# Tuning a minibinder against a bacterial DUF4287 protein

The surface this binder covers is mostly helical, with histidines and small alanines at its centre, a proline and a tyrosine to one side, and a lysine and an arginine to the other. It belongs to a bacterial DUF4287 domain-containing protein, which the 91-residue minibinder meets with its first and third helices. All structures and binding outcomes here are computed predictions, not measurements.

Target sequence: MADEINGTEPIKGPASYFPVIEKTYGKPMNHWFTLVAARKGAKHADIVNWLKKDHGLAHGHANAIAAHTRANAQG

Starting binder: SVAAQERREIAAFEAVEHAATVLAANIDDPKIAKKYAKKLEKALETVKNMPFINKKLKEYAIEVAEEAFNYYFEKYPGEKAKFGKFAKLLQ

Predicted complex (target, then binder):
């Protein structure tokens, strides 16, 4: 039922990119979440830029990782 | 109730997160990027106007929106005037 065309909102959150991120960089998502979690006190933009510069991630992938990790830590 | 308010806060954060995610992933398509910049503006307004119990989640939602708008305006500088209400909030 989750696959019905008219019964599901077409909302694309960060998690929708996780399979592509794993395939693109050859690392499980937990690798990225652990890296981000260790960057205490950094603002979202700083984490995004760090992932891009130091780990070669595309901007959208870096955003998805940073947003998801910080949201989970807040929960 | 506290549980109901927490669900509203998570939903407001997710609206920001989702709009920012789609905007960033489609930055090179100006039609899609603009559409989701407008959705992001509305989502940010909801966050700014809501009293959050989870203050850190509120501040994080603002950080996510700020980063996404700055990325959008770097690509489309002429669009900044069209988001003047929230561009001031992000400077």

Each step makes one or more swaps in the incumbent, the best design so far, and is judged against it.

## Step 1: Ile10→Arg

Ile10, on the binder's first helix, has no lasting contact with the target. Arginine here is predicted to be beneficial, and the variant becomes the incumbent. Arg10 only grazes target Ala71, while binder Glu17 loses its contact with target Ala67, so the contacts do not explain the gain.

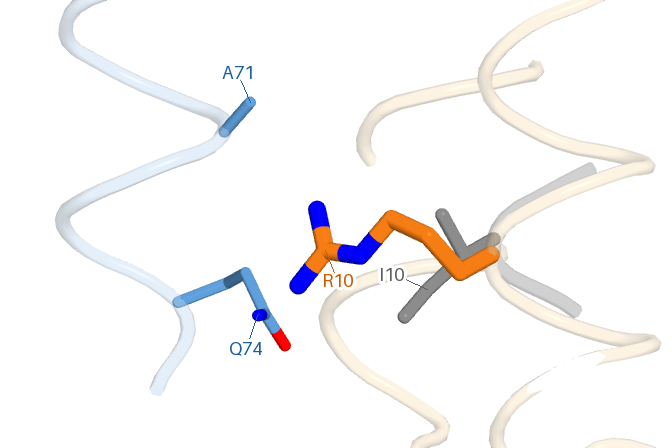
Ile10→Arg near target Ala71 and Gln74, with the old side chain gray, the new one orange and target residues blue. Throughout, dashed lines are the polar contacts of just the one model drawn; the description keeps to bonds found in a majority of the models.

## Step 2: His18→Asn/Glu63→Asp

Binder His18 lies against target Ile11, Lys12 and Gly13. On the third helix, Glu63 touches target Lys43, hydrogen-bonds to the backbone of target His44 and forms a salt bridge with target Arg70. The pair is predicted to be neutral and is not kept. Both shorter side chains merely brush the target, suggesting that the original contacts are dispensable in this setting.

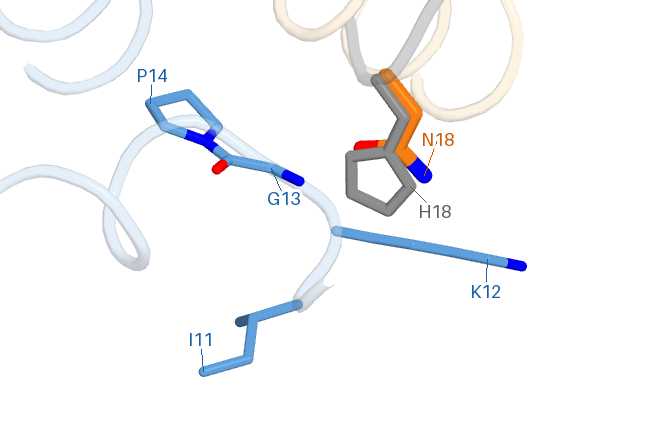
His18→Asn beside target Ile11, Lys12, Gly13 and Pro14.

## Step 3: Ala24→Leu/Tyr71→His

Binder Ala24 sits just within reach of target His59, Gly60 and Asn63, and binder Tyr71 rests on that same histidine. Together the swaps are predicted to be strongly deleterious, and the incumbent stays. No reliable binding arrangement emerges. Leucine may crowd a tight space, or histidine may replace the tyrosine ring poorly, but the effects cannot be separated.

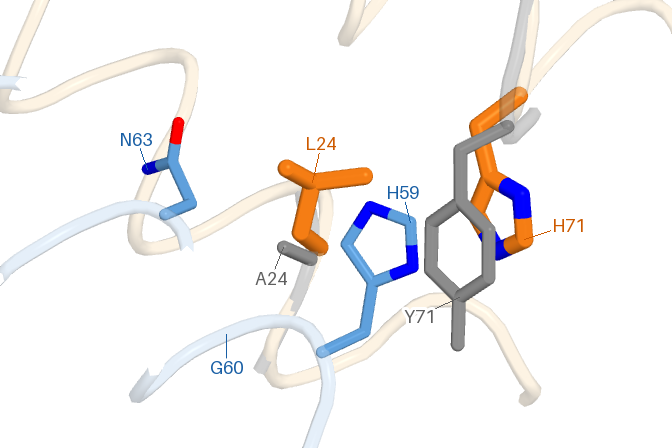
Ala24→Leu/Tyr71→His with target His59, Gly60 and Asn63.

## Step 4: Tyr60→Ile

In the incumbent, Tyr60 on the third helix leans on target Arg70 and Gln74. The swap is predicted to be beneficial and is carried forward. Ile60 stays against Arg70 as the binder shifts: its Glu17 regains target Ala67, and its Glu67 leaves target Val48. A more compact hydrophobic side chain may let the helices settle better.

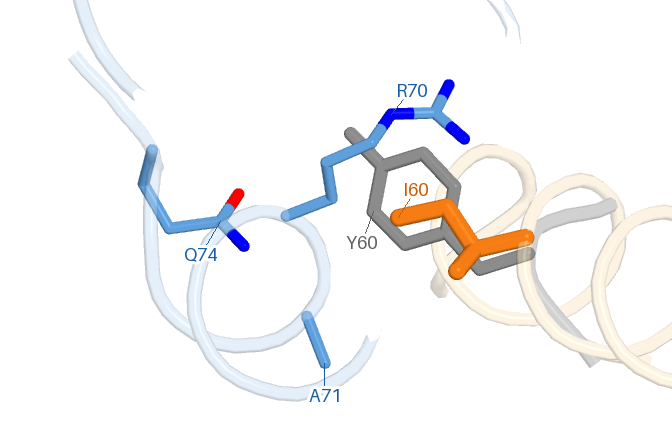
Tyr60→Ile next to target Arg70, Ala71 and Gln74.

## Step 5: Phe13→Ile

Phe13, on the binder's first helix, covers target Ala71. Isoleucine is predicted to be deleterious, so phenylalanine remains. Ile13 makes no lasting contact, although binder Asn54, Lys56 and Leu57 now engage target Gln74. The branched side chain probably cannot span the gap that the ring fills.

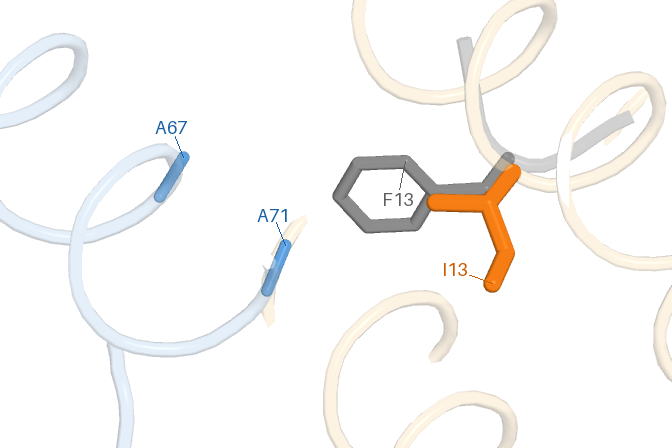
Phe13→Ile with target Ala67 and Ala71.

## Step 6: Ala4→Glu

Ala4 lies near the binder's amino terminus, away from the target. The prediction for glutamate is neutral, leaving the incumbent in place. Glu4 likewise finds no partner, which probably explains the indifference, and a new contact between binder Lys56 and target Gln74 brings no evident benefit.

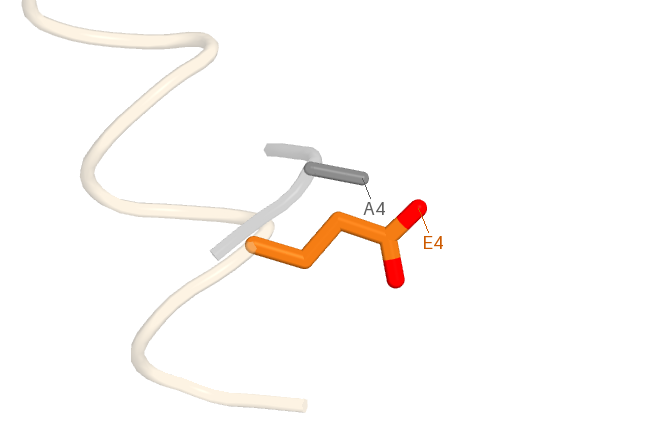
Ala4→Glu, with no target residue close enough to draw.

## Step 7: Phe13→Met

This swap replaces the binder's ring over target Ala71 with a flexible hydrophobic chain. It is predicted to be strongly deleterious and is dropped. Like isoleucine, Met13 fails to hold a contact, so the position appears to need the shape of a ring as well as hydrophobicity.

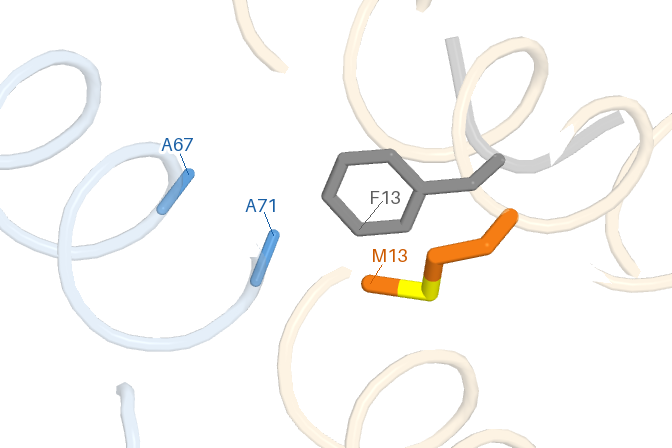
Phe13→Met near target Ala67 and Ala71.

## Step 8: Ile60→Glu

Binder Ile60 rests against target Arg70. Glutamate in its place is predicted to be strongly deleterious, and isoleucine stays. The loss comes even though Glu60 forms a salt bridge with Arg70 and new contacts appear elsewhere. Stripping water from a carboxylate here may cost more than the ion pair repays.

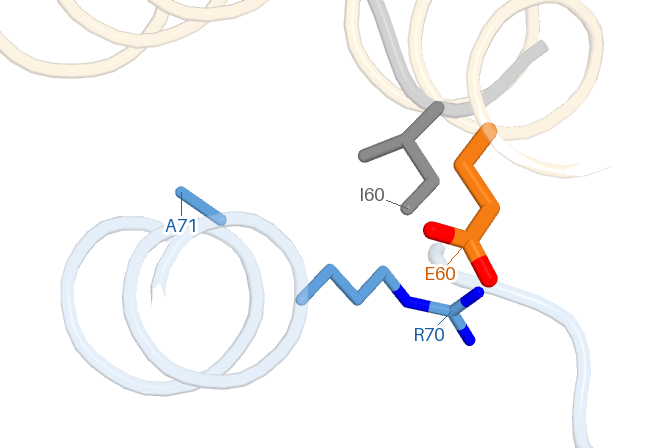
Ile60→Glu beside target Arg70 and Ala71.

## Step 9: Glu63→Gln/Val64→Ser

Binder Glu63 engages target Lys43, His44 and Arg70, while its neighbour Val64 presses on His44. The combination is predicted to be deleterious and is set aside. Gln63 trades the Arg70 salt bridge for a hydrogen bond, Ser64 bonds to target Asn63, and binder Glu67 loses hold of target His44 and His59. Lost charge, lost hydrophobic packing or the disturbance to Glu67 could each be responsible.

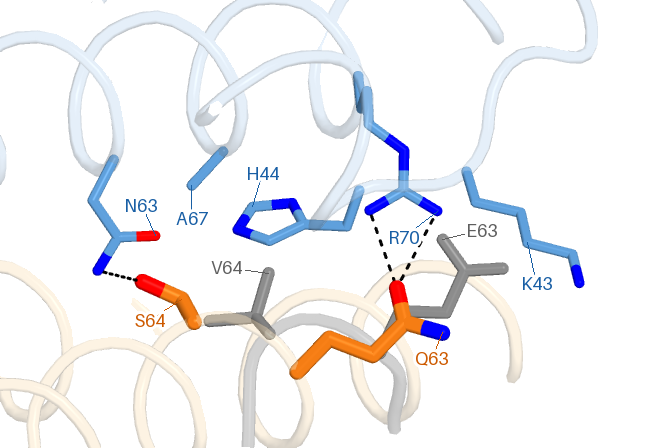
Glu63→Gln/Val64→Ser among target Lys43, His44, Asn63, Ala67 and Arg70.

## Step 10: Glu17→Gln/Ala20→Lys

On the binder's first helix, Glu17 contacts target Pro14 and Ala67, and Ala20 skims target Asn63. The predicted effect is strongly deleterious, so neither swap is kept. The binder no longer has a well-defined placement. Lysine may be too large for the alanine's space, though removing the glutamate's charge could also matter.

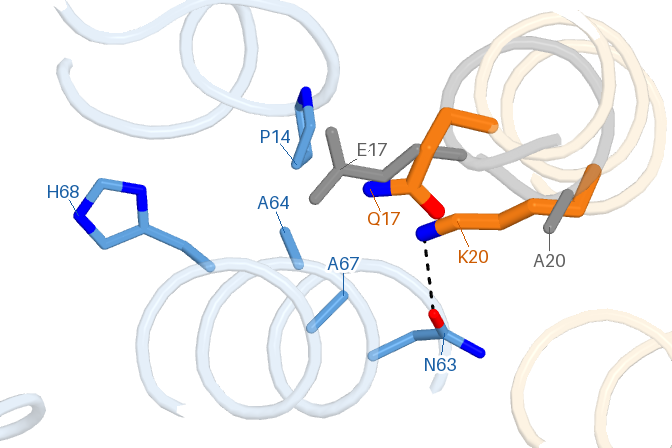
Glu17→Gln/Ala20→Lys with target Pro14, Asn63, Ala64, Ala67 and His68.

## Step 11: Glu67→Thr

From the binder's third helix, Glu67 lies against target His44 and Ala45 and hydrogen-bonds to target His59. Threonine is predicted to be strongly deleterious, and the incumbent holds. Thr67 keeps the packing but loses the hydrogen bond, and binder Glu63 slips off target Lys43. A short, uncharged side chain seems a poor partner for these histidines.

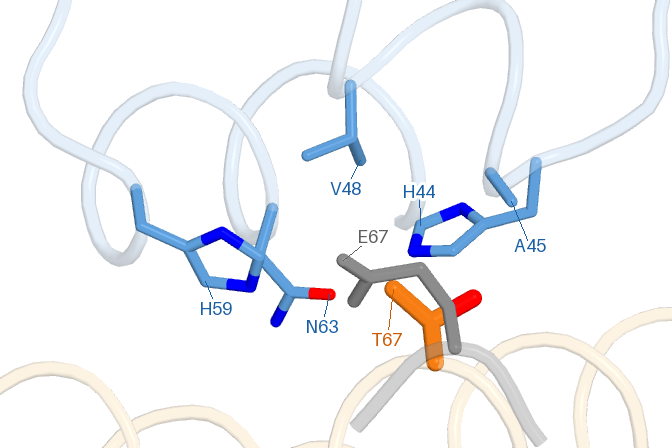
Glu67→Thr near target His44, Ala45, Val48, His59 and Asn63.

## Step 12: Ile60→Val

Binder Ile60, which touches target Arg70, is shortened by one carbon. This is predicted to be neutral, and isoleucine is retained. Val60 makes the same contact, suggesting that either compact, branched hydrophobic residue suits the site better than tyrosine or glutamate.

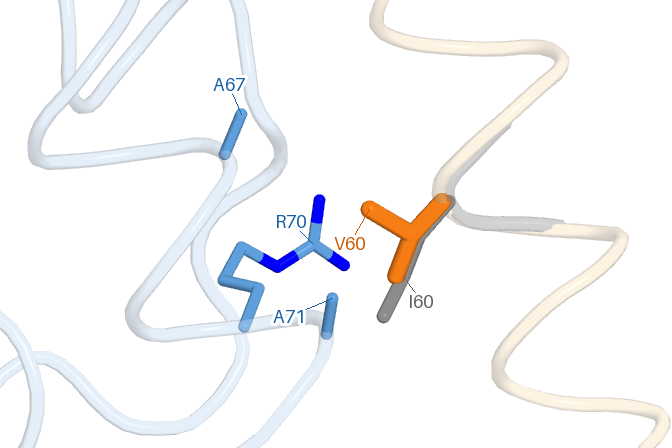
Ile60→Val with target Ala67, Arg70 and Ala71.

## Step 13: Ala25→Gln

Ala25, late in the binder's first helix, sits against target Tyr17. Glutamine is predicted to be beneficial and joins the incumbent. Gln25 itself only brushes target Tyr17 and Gly60, but binder His18 gains a hydrogen bond to Tyr17, and binder Ala24 settles on target His59. The benefit may therefore come indirectly, from a better-seated helix.

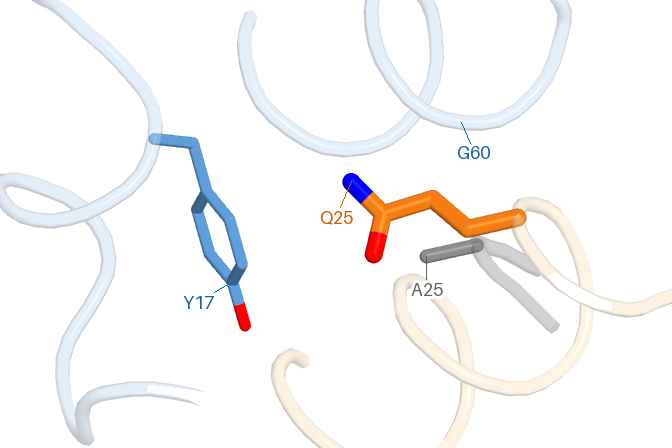
Ala25→Gln beside target Tyr17 and Gly60.

## Step 14: Lys56→Arg/Glu67→Asp

Binder Lys56 lightly touches target Arg70 and Ala73, while binder Glu67 contacts target His44, Ala45 and His59. The pair is predicted to be beneficial, and both swaps are kept. Asp67 preserves the glutamate's contacts, whereas Arg56 sits near the like charge of Arg70, normally an unfavorable pairing. Binder Gln25 now lies against target Gly60 and hydrogen-bonds to its backbone and to target His61. The shorter acid may draw the binder closer, but neither swap can be credited alone.

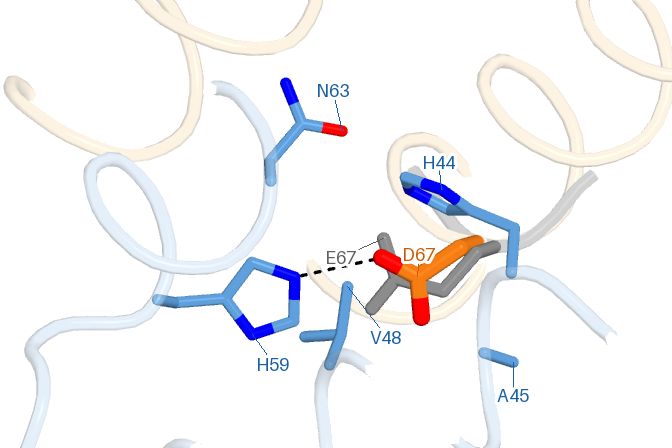
Glu67→Asp among target His44, Ala45, Val48, His59 and Asn63.

## Step 15: Glu14→Asp

Glu14, on the binder's first helix, rests on target Pro14. Shortening it is predicted to be neutral, so the incumbent is unchanged. Asp14 still reaches the proline, and binder His18 adds packing against target Tyr17. Either acid appears long enough here.

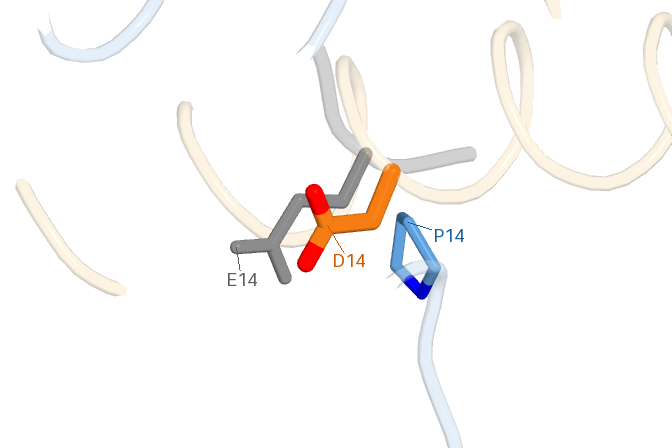
Glu14→Asp next to target Pro14.

## Step 16: Asp67→Asn

Binder Asp67 touches target His44 and Ala45 and hydrogen-bonds to target His59. Its uncharged counterpart is predicted to be strongly deleterious and is not adopted. Asn67 keeps all those contacts, although binder Gln25 loses its bond to the backbone of target Gly60. With shape nearly unchanged, and threonine also faring badly, negative charge is the likely requirement.

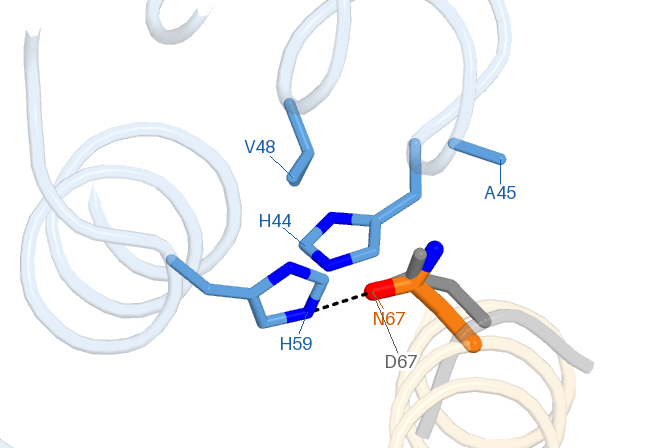
Asp67→Asn with target His44, Ala45, Val48 and His59.

## The final design: Ile10→Arg/Ala25→Gln/Lys56→Arg/Tyr60→Ile/Glu67→Asp

The incumbent from step 14 is the best overall. Relative to the start, its swaps together are predicted to be strongly beneficial, and its interface is modelled with confidence.

Final binder: SVAAQERRERAAFEAVEHAATVLAQNIDDPKIAKKYAKKLEKALETVKNMPFINKRLKEIAIEVAEDAFNYYFEKYPGEKAKFGKFAKLLQ

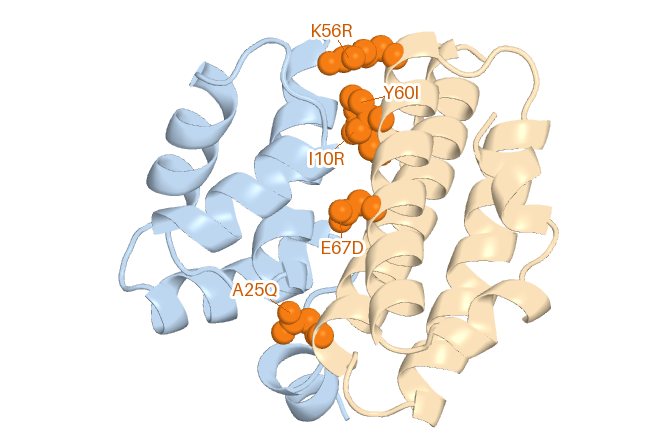
The final complex, with the target pale blue, the binder pale orange and side chains that differ from the start as orange spheres.

## What this target wants from a binder

The predictions favor an acid at binder position 67, facing target His44 and His59, and a phenylalanine ring at position 13, over target Ala67 and Ala71. They favor isoleucine or valine at binder position 60, against target Arg70, and glutamine at 25, within reach of target Gly60 and His61. Binder positions 4 and 14 tolerate the swaps tried, as do 18 and 63 when shortened together. Arginine is favored at 10 without a clear structural reason.

In the binder, the predictions disfavor an uncharged residue at 67, a non-aromatic one at 13 and glutamate at 60, even with its salt bridge. Paired swaps suggest, less firmly, keeping Ala20 and Ala24 small, positions 17 and 63 acidic, Val64 hydrophobic and Tyr71 in place.